Scientist: Which surface of the target does the minibinder cover? We have an archaeal methionine-tRNA ligase, possibly just one domain of it, and a 68-residue design.

Target sequence: MELYDVSEFWKFDMRVGKVIKAEKLKRTRKLIKLVVDFGKETRTIVTGIADQYNPKDLEGKKFIFVLNLKPKEFSGVKSEGMLIVAEEENGKVYLLPVPEEVPVGTKVW

Starting binder: SEEVERRVAAALRNPDLGLEILSRAGIRFAFFNGPPGSGVLSPDQQRFLFRKAPYAFADLFREVLARS

This is the structural model for those sequences.
Amino acid sequence: MELYDVSEFWKFDMRVGKVIKAEKLKRTRKLIKLVVDFGKETRTIVTGIADQYNPKDLEGKKFIFVLNLKPKEFSGVKSEGMLIVAEEENGKVYLLPVPEEVPVGTKVW
Amino acid sequence: SEEVERRVAAALRNPDLGLEILSRAGIRFAFFNGPPGSGVLSPDQQRFLFRKAPYAFADLFREVLARS
């Protein structure tokens, strides 16, 4: 059996974040800009689920995000993370809301 | 229903059972950086996420298991 370093297994930094503001990006069909509070920092994250969810479905709620990735721009907005969702083969998206009692910034490891 | 809640609890306690339920429903965990399809968690990463953060999956299982 081959053994690996823990770092090779845990390349994703996953944390609980609270969406404090959500707005659909103008002139896009699917992009929602999220301002997400992770306790010690706030990040802007862009996700493409506006065709299935309104920004108000996300605002004020906690979710799990991936934070250790290269930033990308979408319609002039820099995205500094990724929202983790469940997805059916037909493209239906399920949100994975975290209960309010879980502290903001909680590391999923 | 009470039966659905019992099945949800079982799925949350047993990651392999939970993943099998989702797989039969055609559901997988993804991360979106902008548009959909940015990436998909590997089976091991999905199992780990499920084991370490089961609290995020109760509503998903409730919806999936209520489909019968």

Colleague: It covers the edge of a target strand and a largely hydrophobic surface beside it. The binder's strand pairs with that edge through backbone hydrogen bonds, while its third and fourth helices lie across the nonpolar side chains. Every structure here, and every gain, loss or neutral result, is a computational estimate rather than a measurement.

Scientist: Each round is compared with the best design so far, the parent sequence. What does the binder mutation N33D do?

Colleague: N33, in the loop after the strand, touches target F74 and M82 and hydrogen-bonds to S79. The predicted effect is neutral, so the parent sequence stays. Aspartate keeps the packing and trades the hydrogen bond for a salt bridge with target K72, while binder L49 loses target I84. These changes may cancel.

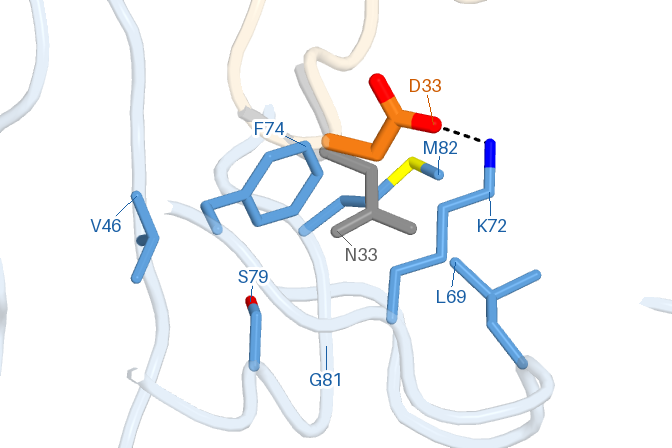
N33D near target K72, F74, S79 and M82, with the old side chain gray, the new one orange and target residues blue. Each close-up shows one of several predicted models, with close polar atoms joined by dashes; the text counts only contacts that most of the models share.

Scientist: What about A30R/F32A?

Colleague: A30, on the strand, pairs its backbone with target V85. F32, just beyond, pairs with target L83 and rests against I49, V85 and V93. The modelled interface improves greatly, and this becomes the parent sequence. R30 adds a salt bridge to target E87. A32 retains the backbone bond, adds another to target G48 and fits against L83 and V85, while binder F31 gains target V66. Charge pairing and a less crowded strand edge may both help, though their shares cannot be separated.

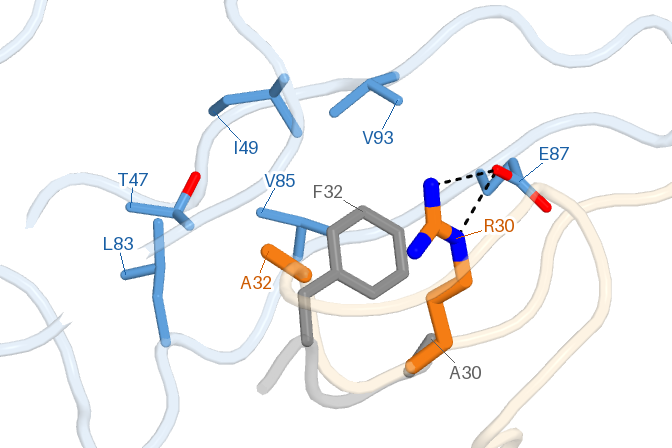
A30R/F32A with target I49, L83, V85, E87 and V93.

Scientist: How does I27H/Q45V fare?

Colleague: I27, on the strand, lies against target E88 and Y94, and Q45, in the third helix, meets target W10. The pair is strongly disfavored by the calculation and is dropped. No reliable binding geometry emerges, so any explanation is tentative, but histidine may replace isoleucine's nonpolar packing poorly, and valine is a weaker helix former than glutamine.

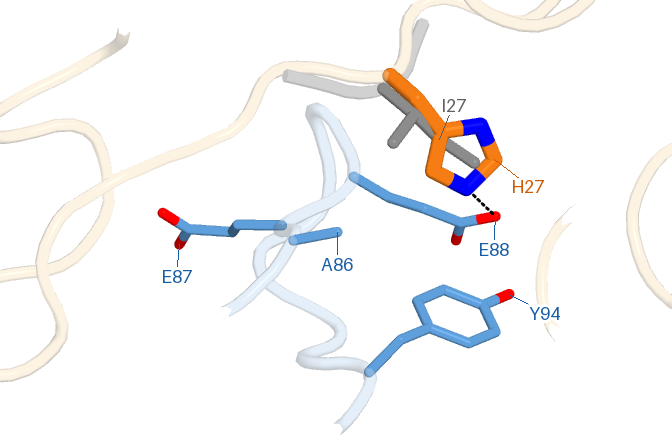
I27H beside target E88 and Y94.

Scientist: And R30W/F31L, further along the strand?

Colleague: R30 holds the salt bridge to target E87, and F31 sits among target F12, V66, M82 and I84. This variant is predicted to bind far worse, and its placement is uncertain. Tryptophan cannot supply the charge, and leucine may underfill the hydrophobic site; either could be responsible.

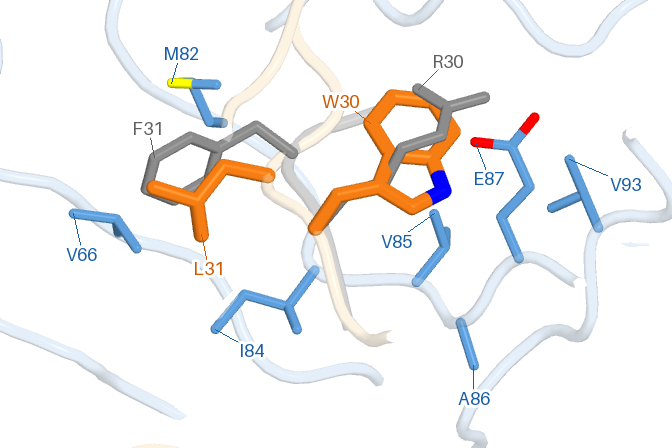
R30W/F31L with target V66, M82, I84 and E87.

Scientist: What happens with G39R/Y55P?

Colleague: G39 is a loop residue with no lasting target contact, whereas Y55, in the fourth helix, covers target V16, V98, P99 and V102. The predicted effect is strongly negative, leaving no dependable model of the complex. Proline removes the aromatic ring and may disturb the helix, and the loop may also need glycine's flexibility.

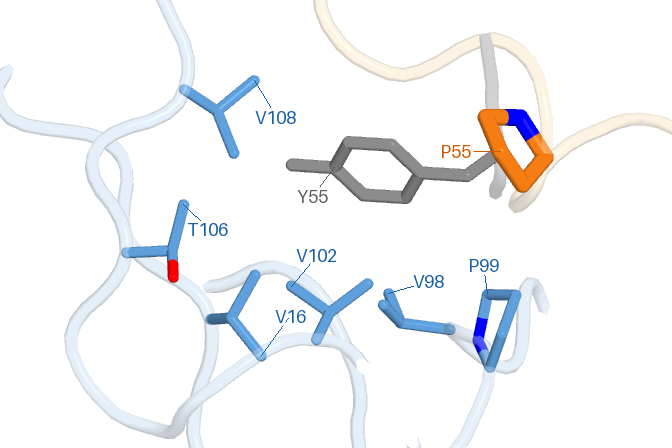
Y55P near target V16, V98, P99 and V102.

Scientist: What does A32R/K52A give?

Colleague: A32 lies close against target L83 and V85, and K52, in the third helix, leans on target W109. The modelled interaction gets much weaker, and new contacts cannot be assigned. Arginine may be too large so near the target backbone, while alanine probably falls short of the tryptophan.

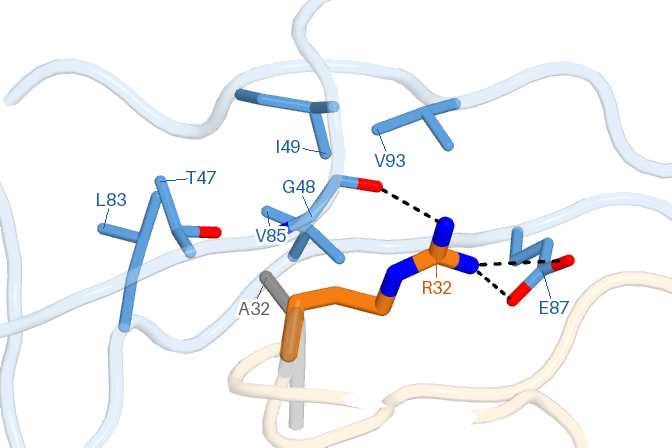
A32R among target G48, I49, L83 and V85.

Scientist: How about the single mutation A56Y?

Colleague: A56, in the fourth helix, only grazes target I64, L96, P97 and V98. Tyrosine is heavily disfavored by the calculation, which finds no convincing arrangement of the two chains. Light contact need not mean spare room: a large ring here probably keeps the helix from seating.

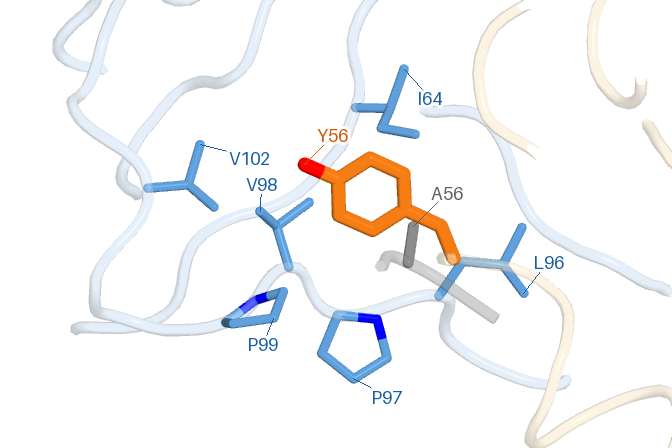
A56Y facing target I64, L96, P97 and V98.

Scientist: And A32L/A53L?

Colleague: A32 makes backbone bonds to target G48 and L83, and A53, in the loop before the fourth helix, touches target V108. The modelled interface deteriorates sharply, with no trustworthy structure to inspect. Both sites may be too tight for leucine, although the pair does not show which matters.

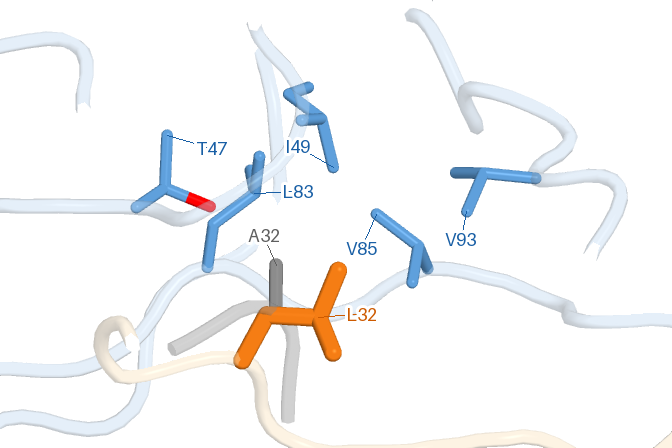
A32L beside target I49, L83, V85 and V93.

Scientist: What comes of R6A/Y55L?

Colleague: R6, in the first helix, has no regular partner on the target, while Y55 spans the target's valine-rich patch around P99. The design is predicted to bind much worse. L55 reaches only target P99, and binder D44, Q45 and F48 lose target F9, W10 and V108, respectively. A6 still makes no lasting contact, so the lost ring is the likelier cause.

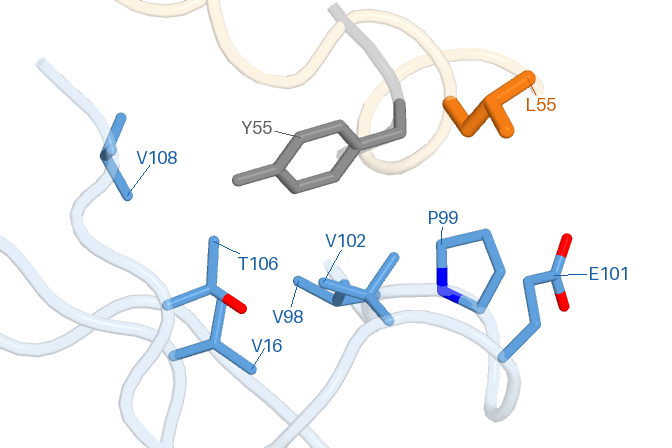
Y55L with target V16, V98, P99 and V102.

Scientist: Where does R28L/L41K come out?

Colleague: R28, on the strand, bonds to target E87 through its backbone, and the loop residue L41 brushes target I84. The predicted effect is large and negative, and the binder's position is unresolved. Those contacts do not readily explain it, since leucine could make the same backbone bond. Perhaps lysine's charge is poorly tolerated beside a nonpolar surface.

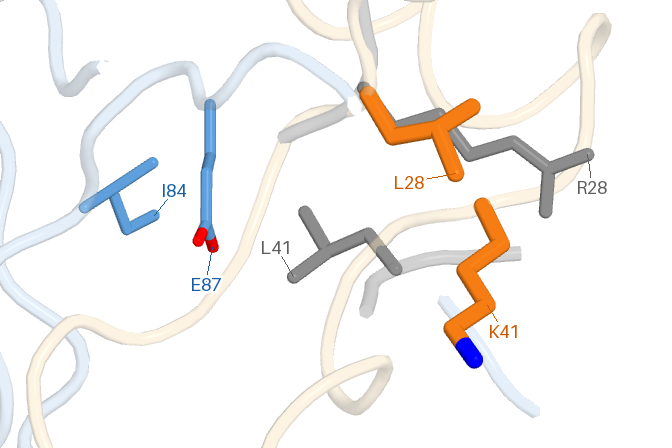
R28L/L41K near target I84 and E87.

Scientist: What about K52R?

Colleague: K52 rests on target W109, and with arginine the modelled interaction is about as strong as before, so the mutation is not kept. R52 preserves that packing and hydrogen-bonds to the tryptophan's backbone. Binder R28 gains a salt bridge to target E87 and binder F48 reaches target V6, but binder I27 loses target Y94. Added contacts do not always bring a net gain.

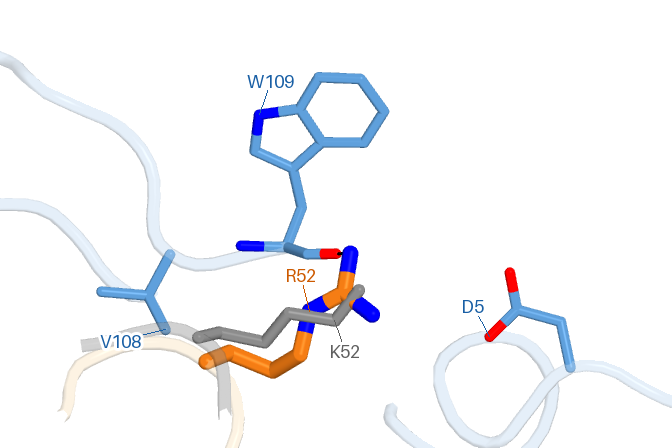
K52R beside target V108 and W109.

Scientist: How does N33D behave on the parent sequence carrying A30R/F32A?

Colleague: Here N33 touches target F74 and M82 but already lacks the hydrogen bond to S79. The mutation is favored by the calculation and joins the parent sequence. D33 keeps the packing and again forms a salt bridge with target K72, though binder D44 loses target F9. Plausibly the salt bridge now pays because no hydrogen bond is surrendered for it.

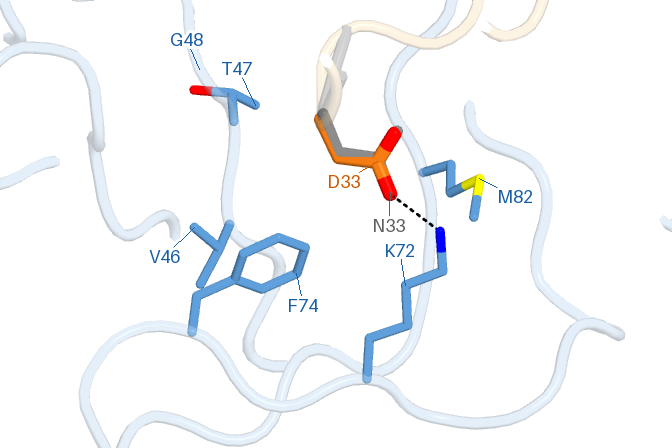
N33D with target G48, K72, F74 and M82.

Scientist: What does I27N/F48S do?

Colleague: I27 contacts target E88, and F48, in the third helix, nestles among target W10, M14, V108 and W109. The modelled interface deteriorates severely, and no clear binding mode remains. Both replacements are polar, and serine would probably leave much of that hydrophobic cluster uncovered.

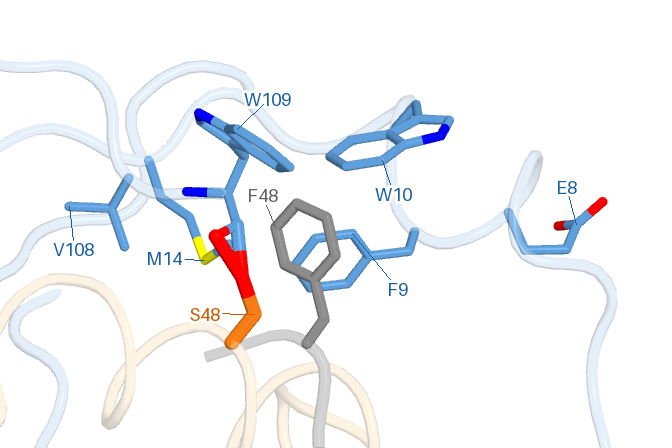
F48S among target W10, M14, V108 and W109.

Scientist: And L49Y/A53L?

Colleague: L49, in the third helix, meets target M14 and I84, and A53 meets target V108. This pair is predicted to bind far worse and cannot be placed reliably. Both side chains grow, which suggests crowding, but A53L again comes with a second mutation and cannot be blamed alone.

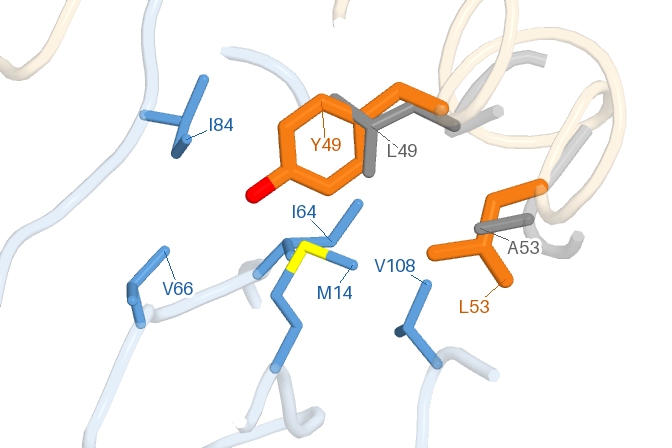
L49Y/A53L near target M14, I84 and V108.

Scientist: What is the result for I27T/Y55A?

Colleague: I27 lies against target E88, and Y55 against target V98, P99 and V102. The modelled interaction becomes far weaker, with no well-defined complex. Both mutations remove nonpolar surface, a possible cause that fits the earlier rounds at these positions.

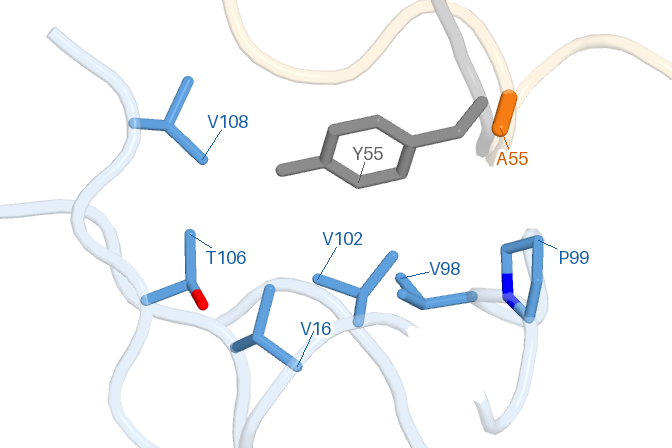
Y55A, laid onto the parent sequence's pose, with target V98, P99 and V102.

Scientist: How about F29L/E63Q?

Colleague: F29, on the strand, touches target A86. E63, in the fourth helix, contacts target Y94 and forms a salt bridge with target K92. The predicted effect is positive, and both mutations are kept. L29 and Q63 retain the packing, while the salt bridge disappears, so the contacts do not explain the gain.

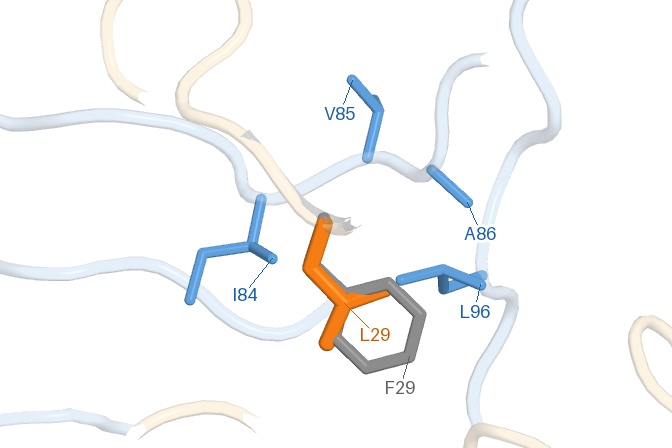
F29L beside target I84, A86 and L96.

Scientist: Which design is best overall?

Colleague: The one carrying F29L/A30R/F32A/N33D/E63Q, which is predicted to bind far better than the start and has a confidently modelled interface.

Final binder: SEEVERRVAAALRNPDLGLEILSRAGIRLRFADGPPGSGVLSPDQQRFLFRKAPYAFADLFRQVLARS

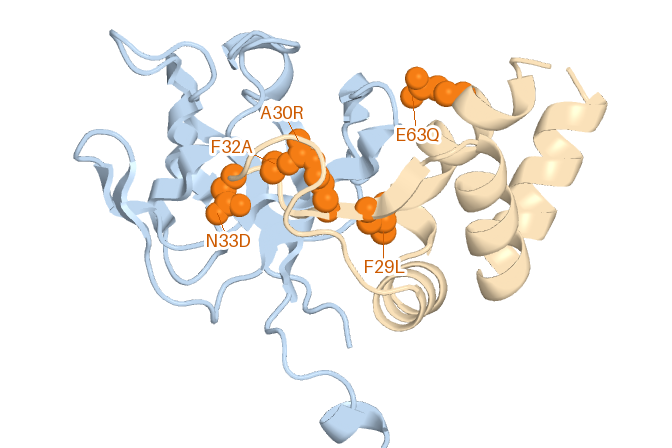
The whole final complex, with the target pale blue, the binder pale orange and side chains that differ from the start as orange spheres.

Scientist: So what does this target want from a binder?

Colleague: The predictions favor backbone pairing from binder G26 to A32 along the target's strand edge, with a small side chain at position 32. Complementary charges flank it: binder R30, D33 and R67 meet target E87, K72 and E88, respectively. The salt bridge to target K92 appears dispensable, at least with leucine at binder position 29.

They also favor aromatic rings at binder F31, F48 and Y55 to cover the hydrophobic patches, supported by aliphatic I27 and L49, though this evidence comes from paired mutations. What they suggest avoiding is shrinking those rings, making the nonpolar contacts polar, or adding bulk at binder A32, A53 and, most clearly, A56.